User: The target is a DUF1963 domain-containing protein from Planctomycetia: MDEFPEVKLLPADGREVSGDTKFGGRPQFVQSRNTPECCGRPMALLVQVDGLDFPEAGLPDSALAYLYVCRQCFQVSSDLQCM
The starting design is a 68-residue minibinder: NEEFELLSEEEKEEFKELYKKIKKRLRKNNKGKKEFFRLLDILFEKAMNDYKVSASEIIKFLEDVLKQ

The two are predicted to dock like this:
């Protein structure tokens, strides 16, 4: 499965980050290793969001959101994992 | 050359153009995915304004998303 290139983000205000918020690359799972499938292939990770880095997203504390896209048909899926 | 800087005004315009194209393409087949697009908007807005990123890497990433 071809992954999108990984792009890391650094807050401009200089606060420390875990590095769990990113574009692309491989999902960094904290629970089960479950990449959803579409068109017979694992979906590609579009973004991974650490809820602590993005409080305006309204995610539970210690939650990671994974936003996926199918590279064949552009269907999307999201998942949430907690501590 | 430092790779991790805030996007310039020209780079922000390119980022916005690519993101609009990506959203248009994704919305075609993804009715009812409001939460997905809400989170995507939040991340893209913050990446453009509040985070240092490699401009070359993020533009390449957005272009790769559009190519498929």
């Amino acid at each position: 499965m071809d992954e999108f290139p990984e792009v890391k983000l650094l807050p401009a205000d200089g606060r420390e980050v875990s590095g769990d918020t990113k574009f692309g690359g491989r999902p960094q799972f904290v629970q089960s290793r479950n990449t959803p499938e579409c068109c017979g292939r694992p979906m590609a990770l579009l973004v991974q969001v650490d809820g602590l880095d993005f409080p305006e997203a309204g995610l539970p504390d210690s939650a990671l959101a994974y936003l996926y896209v199918c590279r064949q048909c552009f269907q999307v899926s999201s998942d949430l994992q907690c501590m | 050359n430092e790779e991790f800087e805030l996007l310039s005004e020209e780079e922000k315009e390119e980022f916005k153009e690519l993101y609009k194209k990506i959203k248009k393409r994704l919305r075609k087949n993804n009715k009812g995915k409001k939460e997905f697009f809400r989170l995507l908007d939040i991340l893209f807005e913050k990446a453009m304004n509040d985070y240092k990123v490699s401009a070359s890497e993020i533009i390449k990433f957005l272009e790769d998303v559009l190519k498929q």
How does it sit?

Advisor: Binder helix 2 lays L39, L40 and L43 on a hydrophobic surface that includes target F23, V47, V49 and L67. Helix 3 covers target F4, V7 and L46, while the end of helix 1 and the following loop meet target C73 through V76. All structures and binding effects here are computed, not measured.

User: What does the binder mutation pair A47G + K52A do?

Advisor: Predicted affinity falls. G47 loses alanine's contact with target F23 and only grazes L9. A52 keeps the backbone hydrogen bond to target L10 but leaves A12. Either loss could matter, and glycine may also loosen the helix.

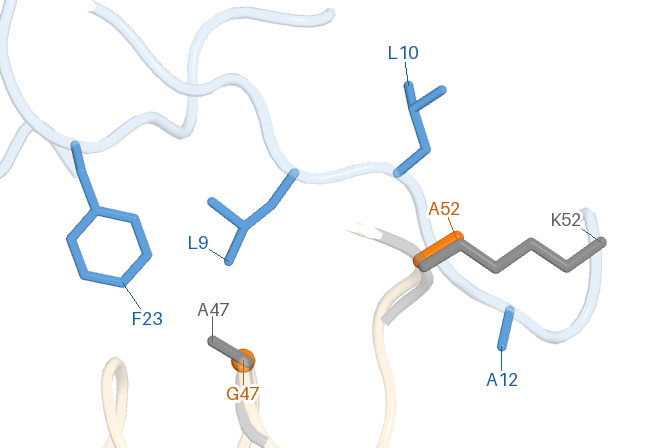
A47G and K52A near target L9, L10, A12 and F23, with old side chains gray, new ones orange and target residues blue. In every panel, a dashed line is a polar contact in that particular model; some don't hold up in repeat predictions, and the text doesn't count them.

User: And N29V + S56D?

Advisor: Predicted affinity is essentially unchanged, so the parent sequence stays. V29 trades hydrogen bonds to target C73 and Q75 for packing on F74 and Q75. Position 56 has no lasting target contact either way.

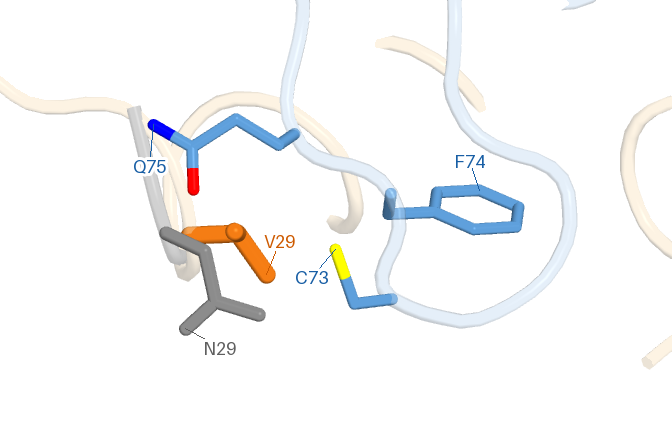
N29V beside target C73, F74 and Q75.

User: What about F4L + I58F?

Advisor: Predicted affinity rises, making this the parent sequence. Binder L4 keeps target L10 but loses K8. F58 meets target V7 and F23 as isoleucine does; its ring may fill that hydrophobic space better, though the trial cannot separate the mutations.

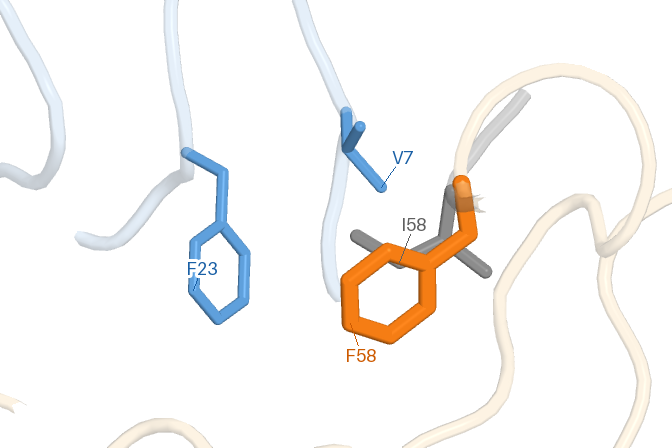
I58F beside target V7 and F23.

User: F58D + D64Y?

Advisor: Predicted affinity decreases sharply. D58 nearly loses target V7 and F23, and a charge probably suits that nonpolar patch poorly. Y64 still lies on target F4 and P5, but replaces a salt bridge to R71 with a hydrogen bond.

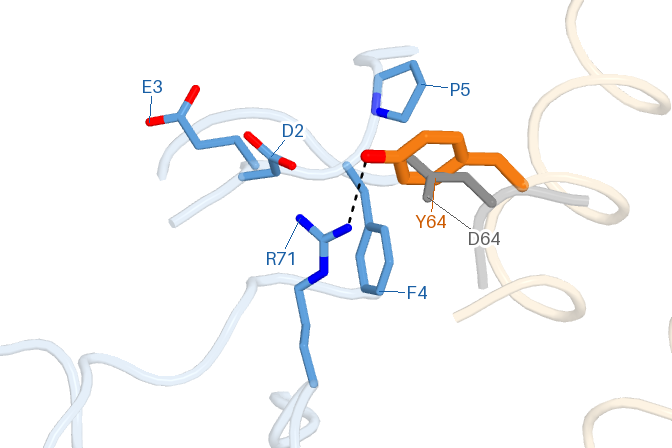
D64Y near target D2, E3, F4, P5 and R71.

User: How does N30H + Q68Y fare?

Advisor: It comes out behind in the prediction. H30 keeps asparagine's hydrogen bond to the target F74 backbone but loses the one to V76, and binder N29 loses its bond to target C73. Y68 adds target R71 to its F74 packing, apparently without compensating.

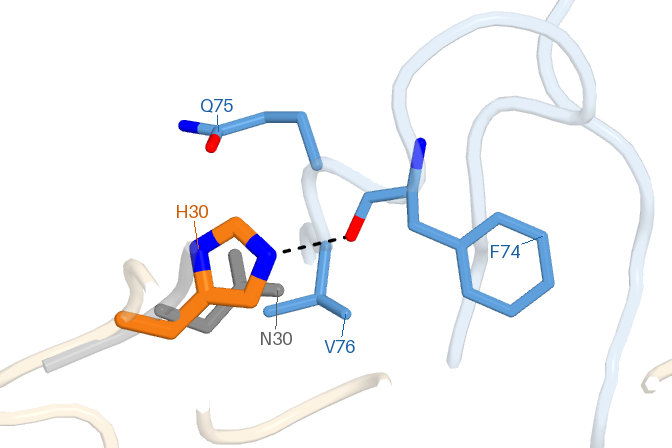
N30H beside target F74, Q75 and V76.

User: L4F + N29R + L40M?

Advisor: Predicted affinity holds steady. Binder F4 regains target K8, R29 keeps the hydrogen bonds while adding target F74, and M40 shifts from target L46 to V47 and L67. None is kept.

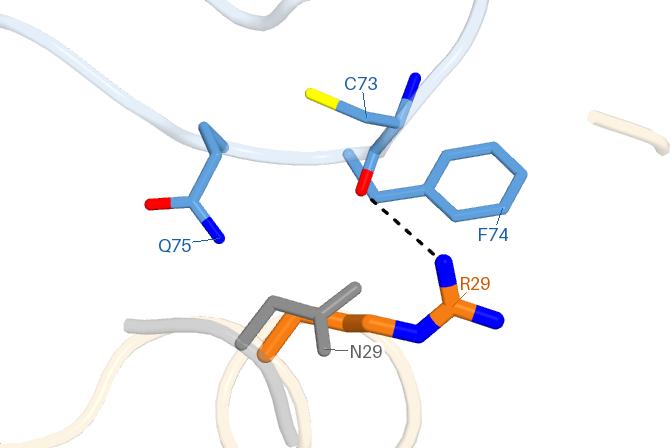
N29R beside target C73, F74 and Q75.

User: What happens with N1S + F36A?

Advisor: The pair is expected to enhance affinity and is carried forward. Position 1 stays off the interface. A36 gives up the ring's packing on target L46, L67, V76 and S77, while binder K33 gains hydrogen bonds to target Q75 and V76. Removing bulk may let that loop settle, though neither mutation is tested alone.

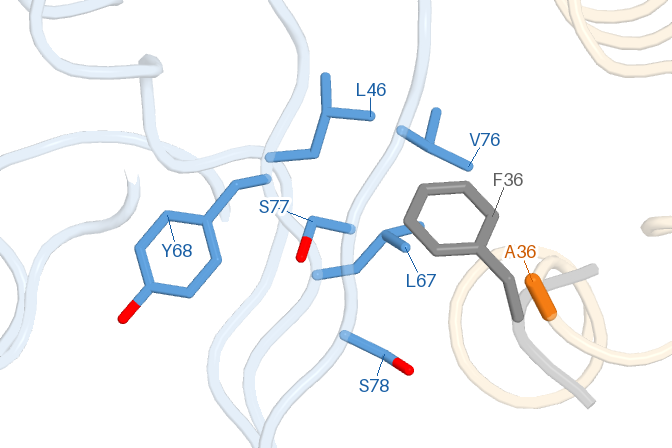
F36A near target L46, L67, Y68, V76, S77 and S78.

User: F44L + D64E?

Advisor: Predicted affinity decreases. L44 rests on target F23, which phenylalanine only brushes, although binder L40 loses that contact. E64 preserves the packing and the salt bridge to target R71. The contacts offer no clear explanation.

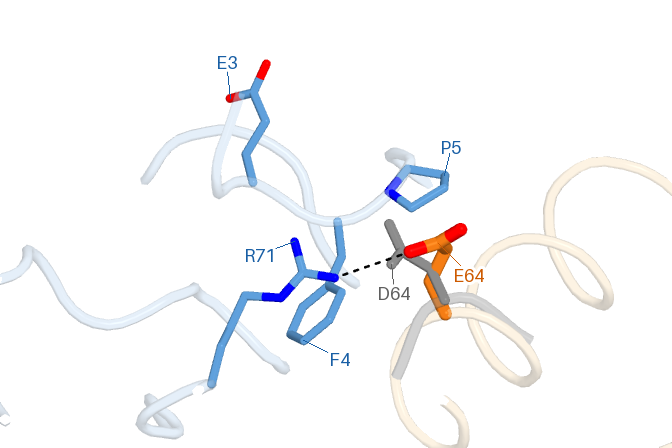
D64E near target E3, F4, P5 and R71.

User: And L4P + N29V + L43M?

Advisor: This comes out ahead in the prediction and becomes the parent sequence. P4 retains target L10, and V29 adds packing on target Q75. Flexible M43 keeps leucine's contacts with target L9, T21, F23, V47 and F54 and also reaches K22 and V49. Credit cannot go to any single mutation.

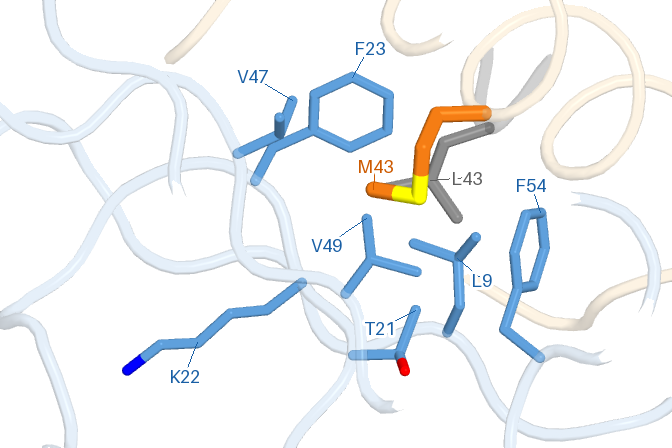
L43M among target L9, T21, K22, F23, V47, V49 and F54.

User: R38K + M43Y?

Advisor: Predicted affinity falls steeply. K38 loses arginine's hydrogen bond to the target A57 backbone. Y43 retains only target V47, V49 and F54, suggesting that a rigid, polar-tipped ring fits this pocket poorly.

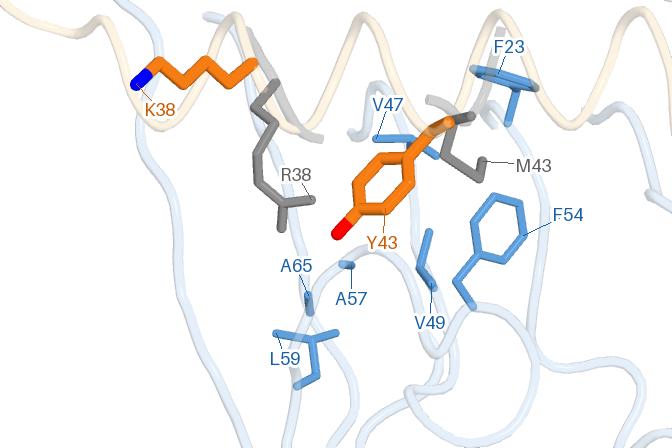
R38K and M43Y near target F23, V47, V49, F54, A57, L59 and A65.

User: What about L18K + V65I?

Advisor: The prediction shows little change, and neither is adopted. Position 18 lies off the interface. I65 keeps target F4 and exchanges L46 for F74, one hydrophobic neighbor for another.

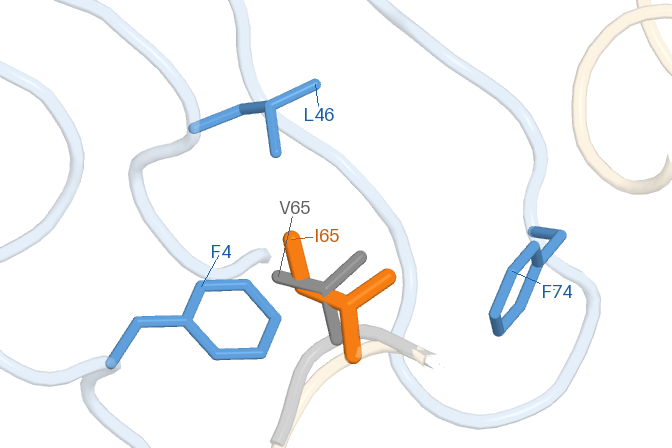
V65I near target F4, L46 and F74.

User: P4M + L39K + D64P?

Advisor: These are expected to reduce affinity greatly. Binder M4 adds target K8 and L9, but K39 leaves target V49, bringing charge to a hydrophobic spot. P64 loses target P5 and the R71 salt bridge, and may distort helix 3.

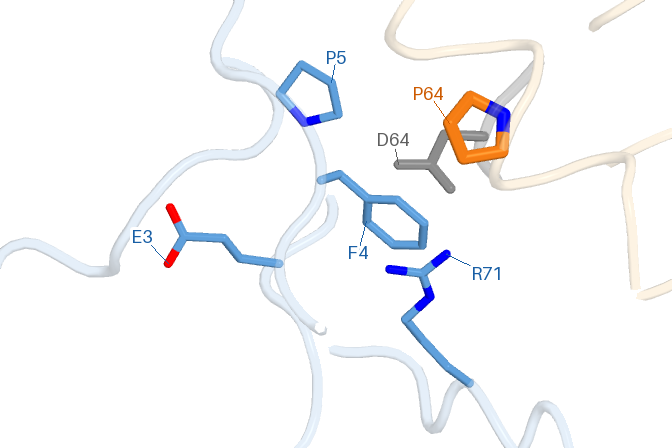
D64P near target E3, F4, P5 and R71.

User: R25E + K60L?

Advisor: Predicted affinity stays level, and the parent sequence stands. E25 still lies against target F74, and L60 against target P5, suggesting that these contacts depend little on charge.

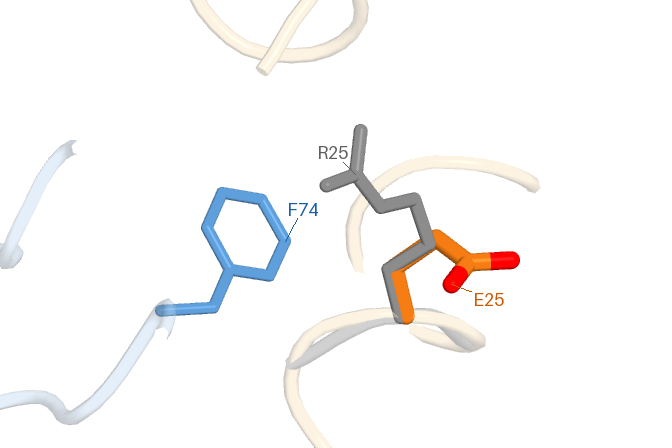
R25E beside target F74.

User: How about L6G + L39F + D64E?

Advisor: Predicted affinity drops a long way. G6 loses target A12. F39 keeps target V49 and adds A57, but may crowd helix 2, where binder I42 loses target E56. E64 retains aspartate's contacts, making it the least obvious cause.

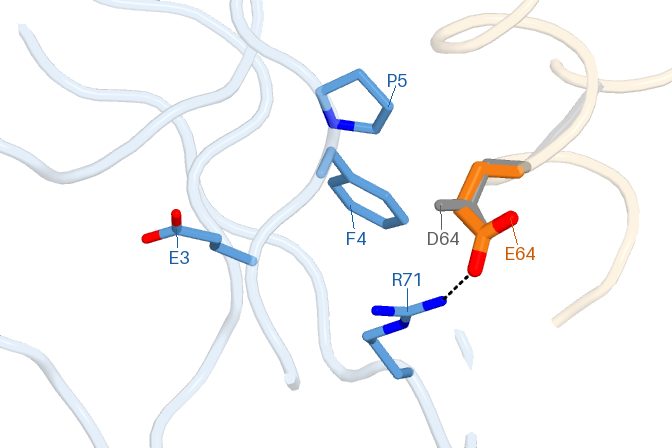
D64E near target E3, F4, P5 and R71.

User: V29K + M43L?

Advisor: Predicted affinity is about the same, so neither is kept. K29 holds target F74 and the backbone bond to Q75, while L43 retains the pocket contacts except target K22. This suggests that the earlier gain does not hinge on valine or methionine.

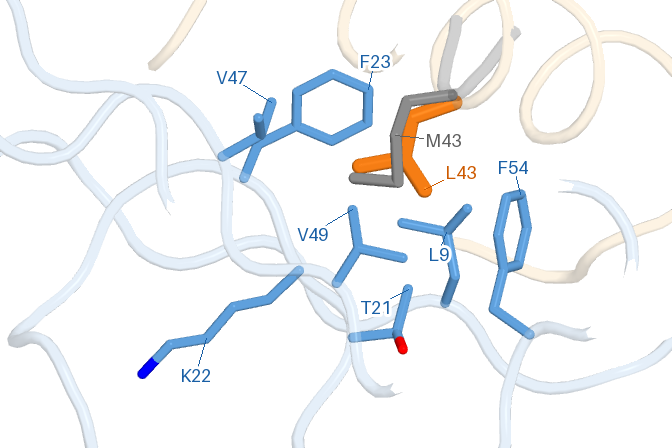
M43L among target L9, T21, K22, F23, V47, V49 and F54.

User: L18K + D64E?

Advisor: There is no real shift in predicted affinity, and the parent sequence remains. K18 stays clear of the target, and E64 still pairs with target R71. Glutamate thus looks tolerated, pointing to its companion mutations in the earlier declines.

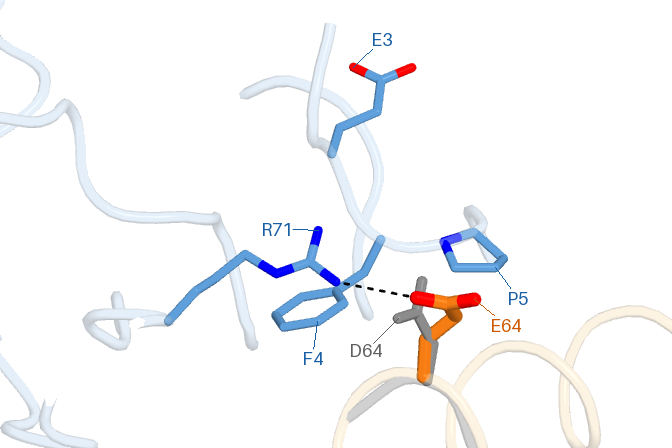
D64E near target E3, F4, P5 and R71.

User: K33N + M43F + D50S?

Advisor: This comes out far behind in the prediction. The shorter N33 loses the hydrogen bonds to target Q75 and V76. S50 keeps the backbone bond to target A12. F43 touches the same residues as methionine, but its bulk may displace neighbors: binder L39 loses target V49, and binder Y51 its bond to target R15.

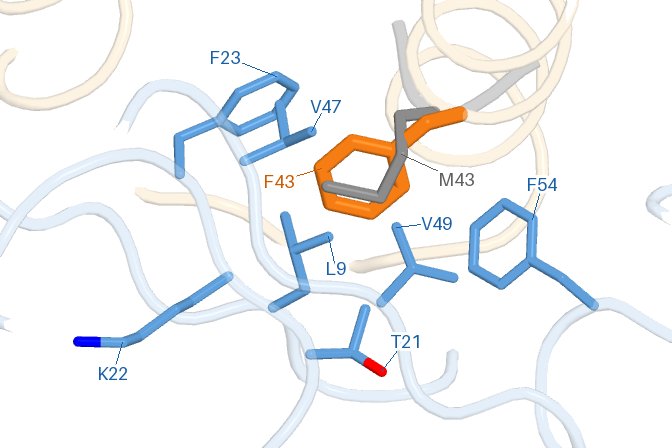
M43F among target L9, T21, K22, F23, V47, V49 and F54.

User: Which design is best overall?

Advisor: The one carrying N1S + F4P + N29V + F36A + L43M + I58F relative to the start: SEEPELLSEEEKEEFKELYKKIKKRLRKVNKGKKEAFRLLDIMFEKAMNDYKVSASEFIKFLEDVLKQ
Its predicted affinity is far higher than the starting design's, and the modelled interface is confident.

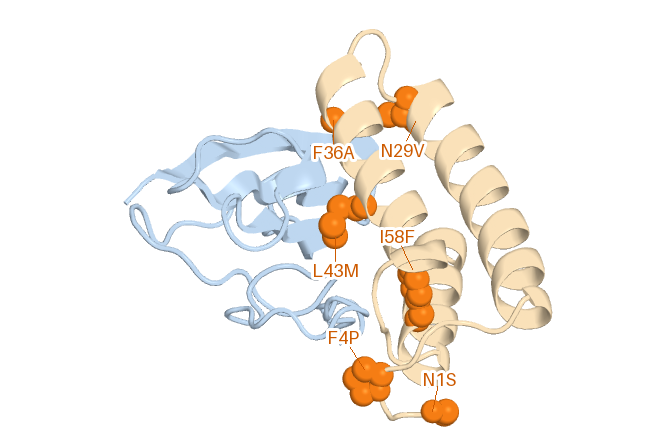
The final complex, with the target pale blue, the binder pale orange and side chains that differ from the start as orange spheres.

User: What does this target want from a binder?

Advisor: The predictions favor a fitted hydrophobic center: methionine or leucine at binder 43 among target F23, V47 and F54, phenylalanine at 58 against target V7 and F23, leucine at 39, and alanine at 36 and 47. Binder Y51 and F61 pack broadly throughout but are never varied.

At the rim, they favor binder N30 and K33 bonding to the target backbone at F74 and V76, binder R38 reaching target A57, and an acid at 64 facing target R71. Binder positions 18, 25, 29 and 60 appear permissive.

They disfavor aromatic rings at binder 39 or 43, charges at 39 or 58, glycine at 6 or 47, and proline at 64. Every trial combines mutations, so each of these preferences is an inference.